# Tuning an antibody against a YdeI/OmpD-associated family protein

The antibody Fv studied here covers a mostly helical surface of its target, a bacterial YdeI/OmpD-associated family protein. Small nonpolar side chains lie there among acidic and basic ones.

Target sequence: MASTNRRDKNGRLKRKPVEMTPDIKQALESAGLRADFDHRPPHQRNEYVAWVTRADHPDIRAKRLNQMLDELGKGGLYMRADDPASRK

Starting design: VH: EVQLVQSGAEVKKPGESLKISCKGSGYRFVFLFIGWVRQMPGKGLEWMGIINVVLSSTRYSPSFQGQVTISADKSITTAYLQWSSLKASDTAMYYCARYVGNNKGGYWGQGTLVTVSS VL: DIVMTQTPLSSPVTLGQPASISCRSSQSLLDSDGDTLLSWLQQRPGQPPRLLIYDASKRASGVPDRFSGSGAGTDFTLKISRVEAEDVGVYYCMQLYKTPYTFGGGTKVEIK

In silico complex, binder last:
Amino acid sequence: MASTNRRDKNGRLKRKPVEMTPDIKQALESAGLRADFDHRPPHQRNEYVAWVTRADHPDIRAKRLNQMLDELGKGGLYMRADDPASRK
Amino acid sequence: EVQLVQSGAEVKKPGESLKISCKGSGYRFVFLFIGWVRQMPGKGLEWMGIINVVLSSTRYSPSFQGQVTISADKSITTAYLQWSSLKASDTAMYYCARYVGNNKGGYWGQGTLVTVSS
Amino acid sequence: DIVMTQTPLSSPVTLGQPASISCRSSQSLLDSDGDTLLSWLQQRPGQPPRLLIYDASKRASGVPDRFSGSGAGTDFTLKISRVEAEDVGVYYCMQLYKTPYTFGGGTKVEIK
């Protein structure tokens, strides 16, 4: 079993990665955006998933998932900030 | 092209059950968050509830909680609105709508007219 | 519940002239993610609703640029810069900020 290092090189507590839920996976695959997601840096992938899953209600979850799909589809955006590395 | 196609018009008597459907199709269609809206004859729009079809989680308008059941079958990309015992006051047009995606994915079904009369 | 108040109730308009529809919410529609969760819908006679404007000011795909939305907080406006015959119908604002989602009472746009 791989060791989980709870602290980074500066001794700060790392956030636990959040597993992709079935609905996020299906949304990415249905939209044809799974490769776009996979090509994002690990911190972006983890934050997108964590952000969507923190929503406890379907209406808020839908809004956040819609934003992720839109940013992946357009490219060049991450959480409403410019992301030059993903420009299409 | 993305479409939401609803089941056909229904004429029912009070006390009867009914289940109407909303089927999504289309290239790159994200069938995930489906909502239901009622429009009584000559009236405006009323939100009834929403379902995440993959997780089967629902949220109802308080006015409709316990009055209808929203469900889905993701394997055939279909959502349902169901009554166990119809009332004459259920006579209305019922629309399904997709909430996933931004403006480019906002689609409404064609409507299902439900008439409940003796 | 968030009350959506829409005026006017009816807007008869000469072809080619502008139309303006107002919507007021009983509370702010700005969420913690920075979105203003207000949509405008068009319902042509005998047809289902169609999304025109989302996030208060963003046009949905395929919507002509003669339609524009503006406003923030609690006061919102839909404008049609030059009304065409195909614009006849009922227009609704809808808040998506807090369940139950609620609609304005509708504004009927008709050609006079």

Nothing here is measured in a laboratory: every structure and every outcome is a computed prediction. The prefixes H: and L: mark the binder's heavy and light chains, and unprefixed residues belong to the target. Numbering is sequential along each chain and follows no antibody scheme. Each variant is built from, and compared with, the current lead, initially the starting design.

## 1. H:Arg28Gln/H:Asn52Phe/H:Arg59Gln

H:Arg28 rests against Ala31 and Gly32, H:Asn52 hydrogen-bonds to Asp23, and H:Arg59 contacts His57 and Pro58. These replacements are expected to weaken the complex. No reliable pose emerges, so the loss of polar contacts is only a possible cause.

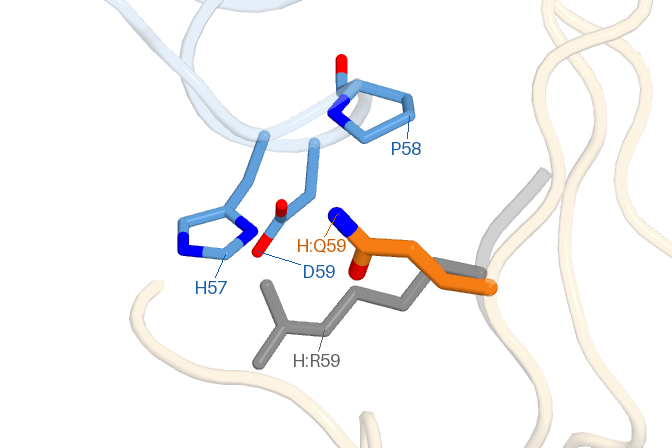
H:Arg59Gln is laid onto the earlier pose near His57, Pro58 and Asp59, with the old side chain gray, the new one orange and target residues blue. The close-ups each come from a single predicted structure, whose polar contacts are dashed; the text goes by what most predictions agree on, which may be fewer bonds.

## 2. H:Val100Asn/H:Asn102Lys/L:Asp31Trp

Both heavy-chain residues graze Asn66, while L:Asp31 forms a salt bridge with Lys63. The variant's predicted grip loosens. Its placement is uncertain, but tryptophan cannot supply the lost negative charge, which may matter.

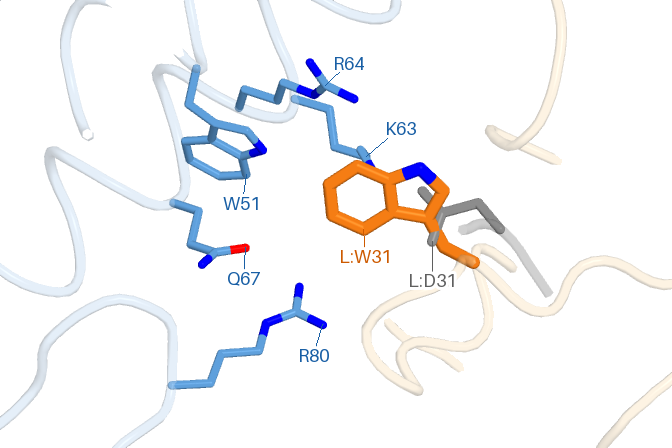
L:Asp31Trp is laid onto the earlier pose near Trp51, Lys63 and Arg64.

## 3. H:Phe33Gly/H:Asn52Asp/H:Tyr99Leu

H:Phe33 lies against Pro58, Arg61 and Ala62. H:Asn52 hydrogen-bonds to Asp23, and the H:Tyr99 backbone to Asn66. As modelled, this variant is a far stronger binder, and it becomes the current lead.

Of the new residues, only H:Asp52 reaches the target, brushing Ala62. The pose shifts, bringing H:Arg28 onto Leu33 and H:Val54 onto Ala27. Removing two rings may let the antibody settle differently, though no single replacement can take the credit.

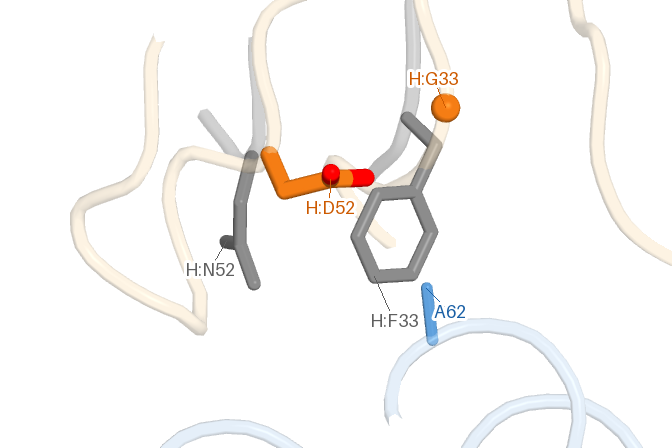
H:Phe33Gly/H:Asn52Asp appears near Ala62, with the old binder laid onto the new pose.

## 4. H:Val54Lys/H:Leu55Tyr/H:Arg98Asn

H:Val54 touches Asp23 and Ala27, H:Leu55 touches Asp23, Arg61 and Ala62, and H:Arg98 hydrogen-bonds to Asn66. In the computed complex, the variant binds about as favorably as the current lead, which stays.

In a different pose, H:Tyr55 meets Leu65, Asn66 and Leu69, while the other two lose steady contact. Gains and losses may cancel.

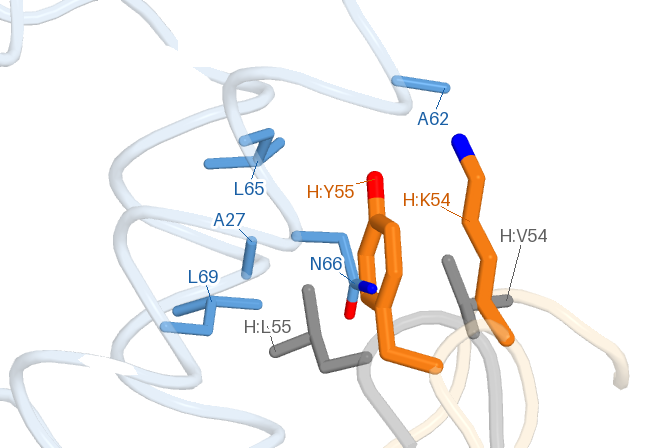
H:Val54Lys/H:Leu55Tyr appears near Ala27, Leu65 and Leu69, with the old binder superimposed.

## 5. H:Leu32Tyr/H:Gly33Phe/H:Val100Ser

H:Leu32 sits against Ala62, Leu65 and Asn66, and H:Val100 against Ala62 and Lys63. H:Gly33 has no lasting contact. Following these replacements, the target is predicted to be bound less well.

H:Tyr32 keeps only Asn66, H:Phe33 reaches Ala62, and H:Ser100 disengages. The added ring may not repay the lost nonpolar packing.

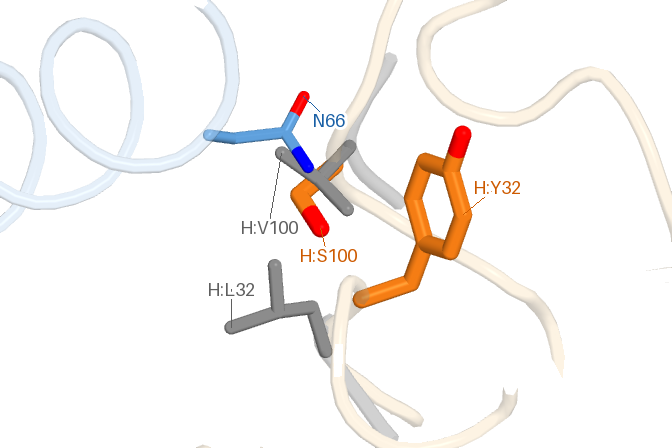
H:Leu32Tyr/H:Val100Ser appears near Asn66, with the old binder superimposed.

## 6. H:Phe31Ile/H:Leu32Tyr/H:Gly33Phe

Of these three, only H:Leu32 steadily touches the target, at Ala62, Leu65 and Asn66. The replacements are expected to leave binding about unchanged, and are not kept.

H:Ile31 lies against Leu69 and Asp70, and its backbone hydrogen-bonds to Asn66. H:Tyr32 hydrogen-bonds to Asp70, and H:Phe33 meets Ala62. Packing lost at H:Arg28, H:Val30 and H:Val54 may offset these gains.

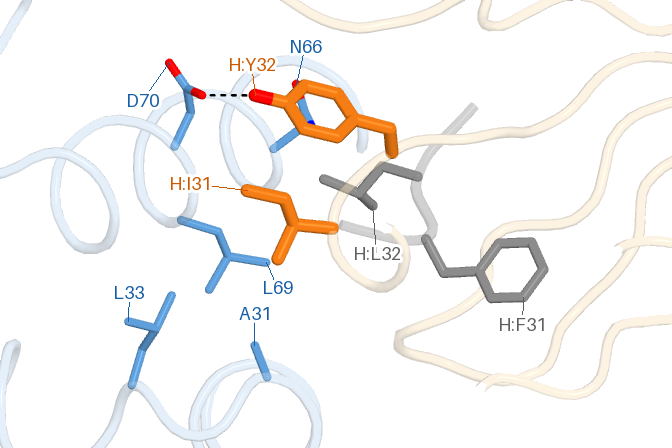
H:Phe31Ile/H:Leu32Tyr appears near Asn66, Leu69 and Asp70, with the old binder superimposed.

## 7. H:Leu32Tyr/H:Lys104Glu/L:Thr99Ser

H:Leu32 covers the same helical patch, H:Lys104 leans on Lys63, and the L:Thr99 backbone hydrogen-bonds to Asp59. The predicted grip neither tightens nor loosens appreciably, so the current lead stays.

The pose shifts, H:Tyr32 only skims the target, and H:Glu104 loses contact. L:Ser99 adds another hydrogen bond to Asp59, perhaps compensating.

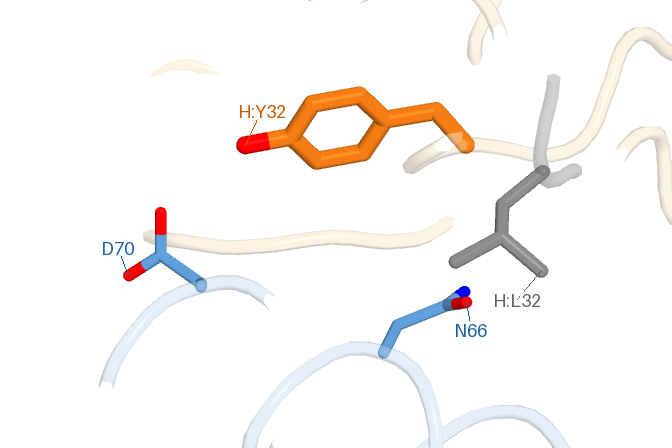
H:Leu32Tyr appears near Asn66 and Asp70, with the old binder superimposed.

## 8. H:Asn102Lys/L:Asp33Met/L:Tyr97Ser

H:Asn102 hydrogen-bonds to Asp70, L:Asp33 forms salt bridges with Lys63 and Arg64, and L:Tyr97 grazes His57 and Asp59. The modelled variant appears to be a far weaker binder.

It has no dependable pose. Removing an acid while adding a base plausibly suits this positively charged patch poorly.

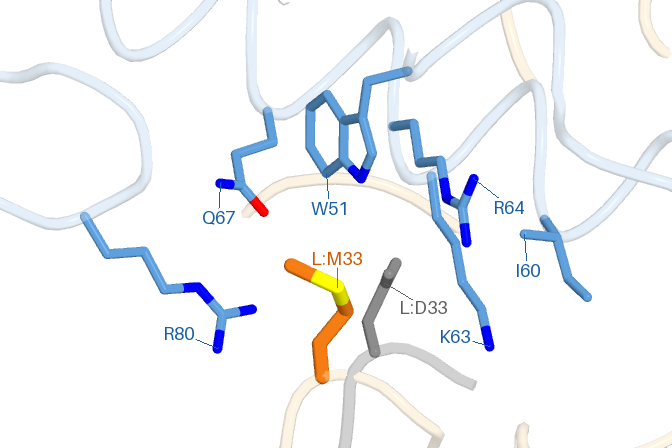
L:Asp33Met is shown with Trp51, Lys63, Arg64 and Arg80.

## 9. H:Val54Ile/L:Tyr97Arg/L:Thr99Arg

H:Val54 touches Asp23 and Ala27, L:Tyr97 brushes His57 and Asp59, and the L:Thr99 backbone bonds to Asp59. The variant is computed to bind less favorably than the current lead.

H:Ile54 adds Gln26 and L:Arg99 forms a salt bridge with Asp59, while L:Arg97 finds no partner. Losses elsewhere, including the bond from H:Asn102 to Asp70, may outweigh the new charge pair.

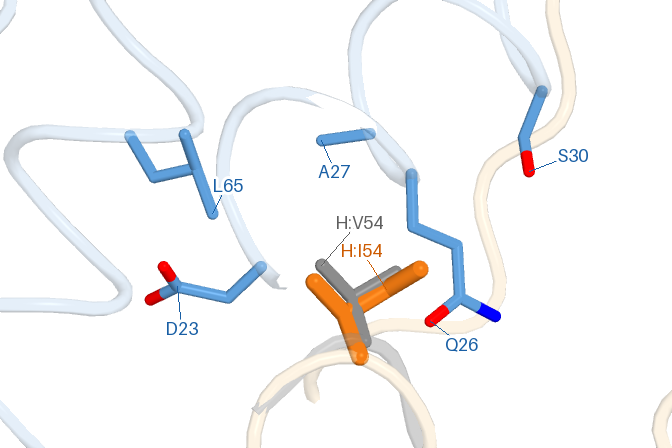
H:Val54Ile is shown with Asp23, Gln26 and Ala27.

## 10. H:Arg28Lys/H:Leu32Pro/H:Asn102Gly

H:Arg28 contacts Ala31, Leu33 and the Gly73 backbone. H:Leu32 covers Ala62, Leu65 and Asn66, and H:Asn102 bonds to Asp70. After these replacements, poorer binding is predicted.

None of the new residues holds a steady contact, which likely explains the decline. Lysine preserves arginine's charge but not its flat, hydrogen-bonding head.

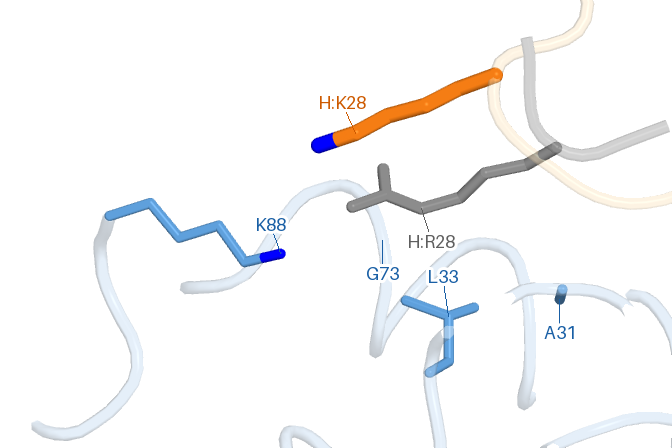
H:Arg28Lys is shown with Ala31, Leu33, Gly73 and Lys88.

## 11. H:Phe29Tyr/H:Gly101Ala/L:Thr99His

H:Phe29 grazes Ser30, H:Gly101 grazes Asn66, and the L:Thr99 backbone bonds to Asp59. These replacements are expected to weaken the complex greatly.

The antibody adopts another pose, with H:Ala101 brushing Gln26 and L:His99 brushing Gly32. The contacts do not reveal which replacement drives the move.

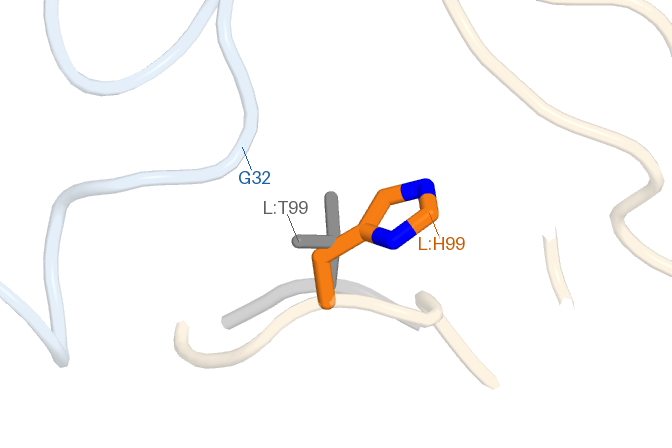
L:Thr99His appears near Gly32, with the old binder superimposed.

## 12. H:Phe31Ile/H:Leu32Tyr/H:Val100Ser

H:Phe31 lacks a steady partner, H:Leu32 touches Ala62, Leu65 and Asn66, and H:Val100 touches Ala62 and Lys63. The predicted grip tightens, and this variant becomes the current lead.

In a shifted pose, H:Ile31 lies against Leu69 and Asp70, with a backbone bond to Asn66. H:Tyr32 hydrogen-bonds to Asp70, and H:Ser100 sits free. Isoleucine suits a leucine neighbor, and a hydroxyl suits a carboxylate. Yet the same pair brings no net gain in variant 6, so the benefit probably depends on the combination.

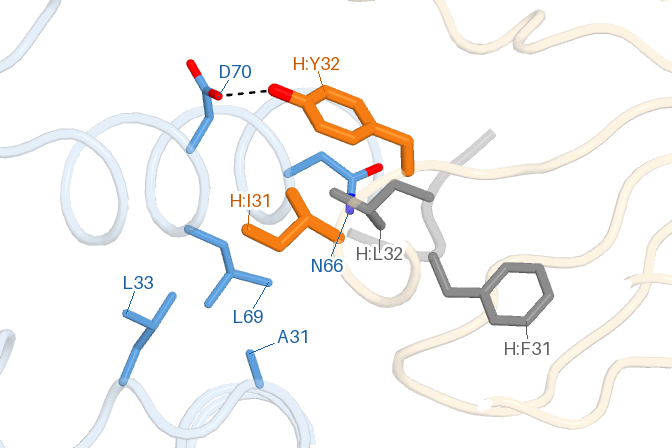
H:Phe31Ile/H:Leu32Tyr appears near Asn66, Leu69 and Asp70, with the old binder superimposed.

## 13. H:Ile31Asn/H:Val54Thr/H:Gly101Asp

H:Ile31 and H:Val54 both rest on Leu69, the latter also on Ala27, while H:Gly101 skims Lys63. As modelled, this variant seems a weaker binder.

The pose changes, leaving all three new residues with only glancing contacts. Polar side chains probably fit poorly around nonpolar Leu69.

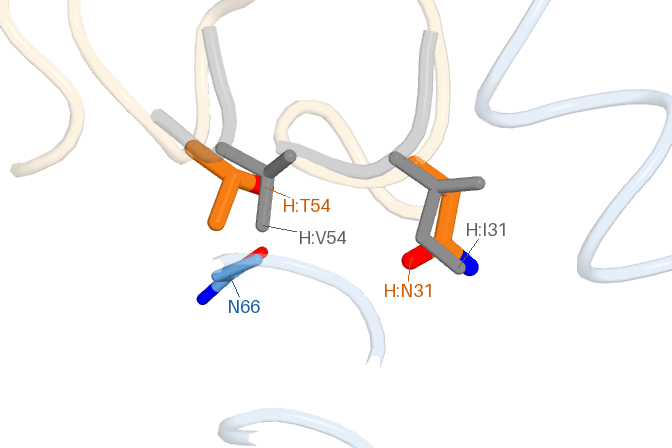
H:Ile31Asn/H:Val54Thr appears near Asn66, with the old binder superimposed.

## 14. H:Asp52Lys/L:Ser32Trp

H:Asp52 lightly touches Ala62 and Asn66, and L:Ser32 hydrogen-bonds to Arg64. In the computed complex, the variant binds less favorably than the current lead.

H:Lys52 meets Ala62 and forms a salt bridge with Asp59, but L:Trp32 merely brushes Arg64. That lost hydrogen bond, along with heavy-chain contacts lost elsewhere, may cost more than the bridge returns.

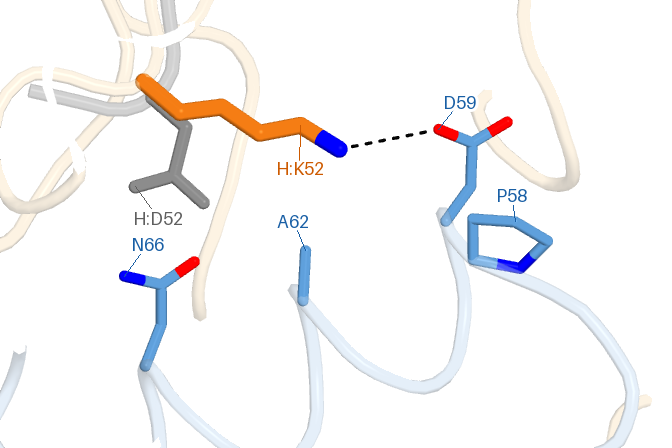
H:Asp52Lys is shown with Asp59, Ala62 and Asn66.

## 15. H:Gly33Phe/H:Asp52Gln

H:Gly33 has no steady contact, and H:Asp52 only grazes Ala62 and Asn66. Following these replacements, the target is predicted to be bound better, making this the current lead.

H:Phe33 lies across Ala62, Lys63 and Asn66, while H:Gln52 hydrogen-bonds to Asn66 and the Ala62 backbone. The longer, neutral amide can donate hydrogen bonds that aspartate cannot. Variants 5 and 6 carry the same phenylalanine without improving, and variant 3 improves while removing it, so its value likely depends on its neighbors.

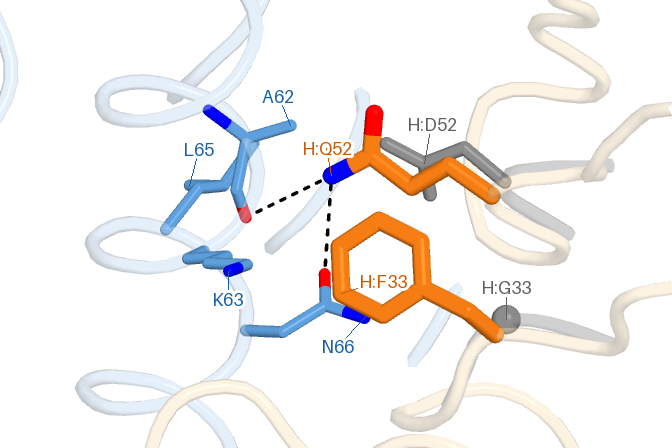
H:Gly33Phe/H:Asp52Gln is shown with Ala62, Lys63, Leu65 and Asn66.

## 16. H:Gln52Met/H:Arg59Tyr

H:Gln52 hydrogen-bonds to Ala62 and Asn66, and H:Arg59 forms a salt bridge with Asp59. These replacements are expected to weaken the complex.

H:Met52 still touches Ala62 but loses the hydrogen bonds, and H:Tyr59 disengages. Either polar loss could be responsible.

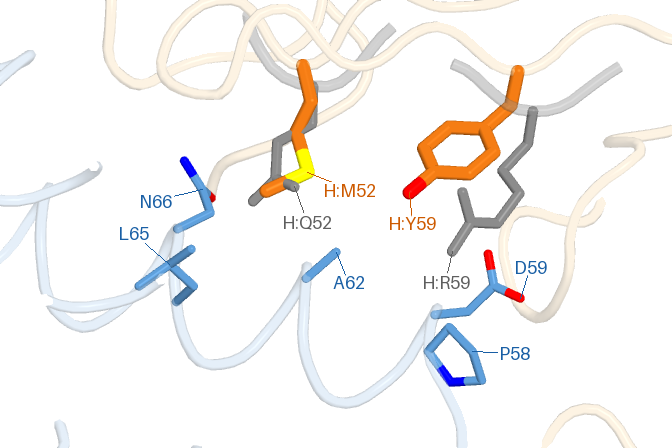
H:Gln52Met/H:Arg59Tyr is shown with Asp59, Ala62 and Asn66.

## What the target wants from a binder

Variant 15 is the best overall and is predicted to bind far better than the start. Its net replacements are H:Phe31Ile/H:Leu32Tyr/H:Asn52Gln/H:Tyr99Leu/H:Val100Ser.

Final design: VH: EVQLVQSGAEVKKPGESLKISCKGSGYRFVIYFIGWVRQMPGKGLEWMGIIQVVLSSTRYSPSFQGQVTISADKSITTAYLQWSSLKASDTAMYYCARLSGNNKGGYWGQGTLVTVSS VL: DIVMTQTPLSSPVTLGQPASISCRSSQSLLDSDGDTLLSWLQQRPGQPPRLLIYDASKRASGVPDRFSGSGAGTDFTLKISRVEAEDVGVYYCMQLYKTPYTFGGGTKVEIK

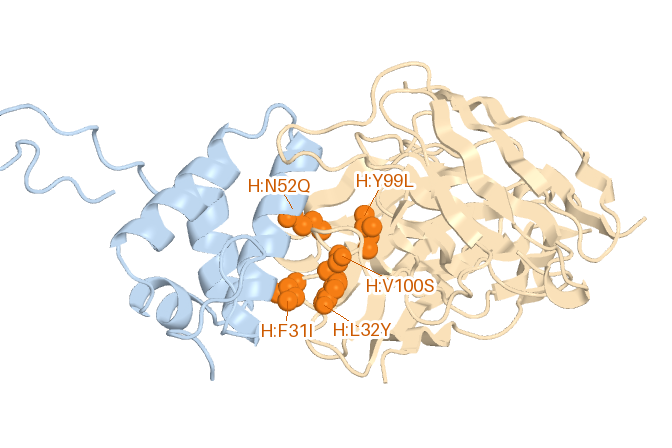
The whole final complex shows the target in pale blue, the binder in pale orange, and side chains that differ from the start as orange spheres.

The predictions favor nonpolar side chains on the target's helices: H:Ile31 and H:Val54 at Leu69, H:Leu55 at Ala27 and Leu65, and H:Phe33 over Ala62. Beside that ring they favor the amide of H:Gln52, bonding to Ala62 and Asn66.

Around this core, they favor complementary polar groups. H:Arg59 and the small hydroxyl residue L:Thr99 engage Asp59, L:Ser32 and L:Asp33 engage Arg64, and L:Asp35 pairs with Arg80.

Because replacements come in groups, the warnings are tentative. The predictions argue against making the partners of Leu69 polar, removing light-chain acids near Lys63 and Arg64, putting bulky residues in place of L:Ser32 or L:Thr99, and replacing H:Arg28 or H:Asn102. A new salt bridge does not ensure better predicted binding when contacts are lost elsewhere.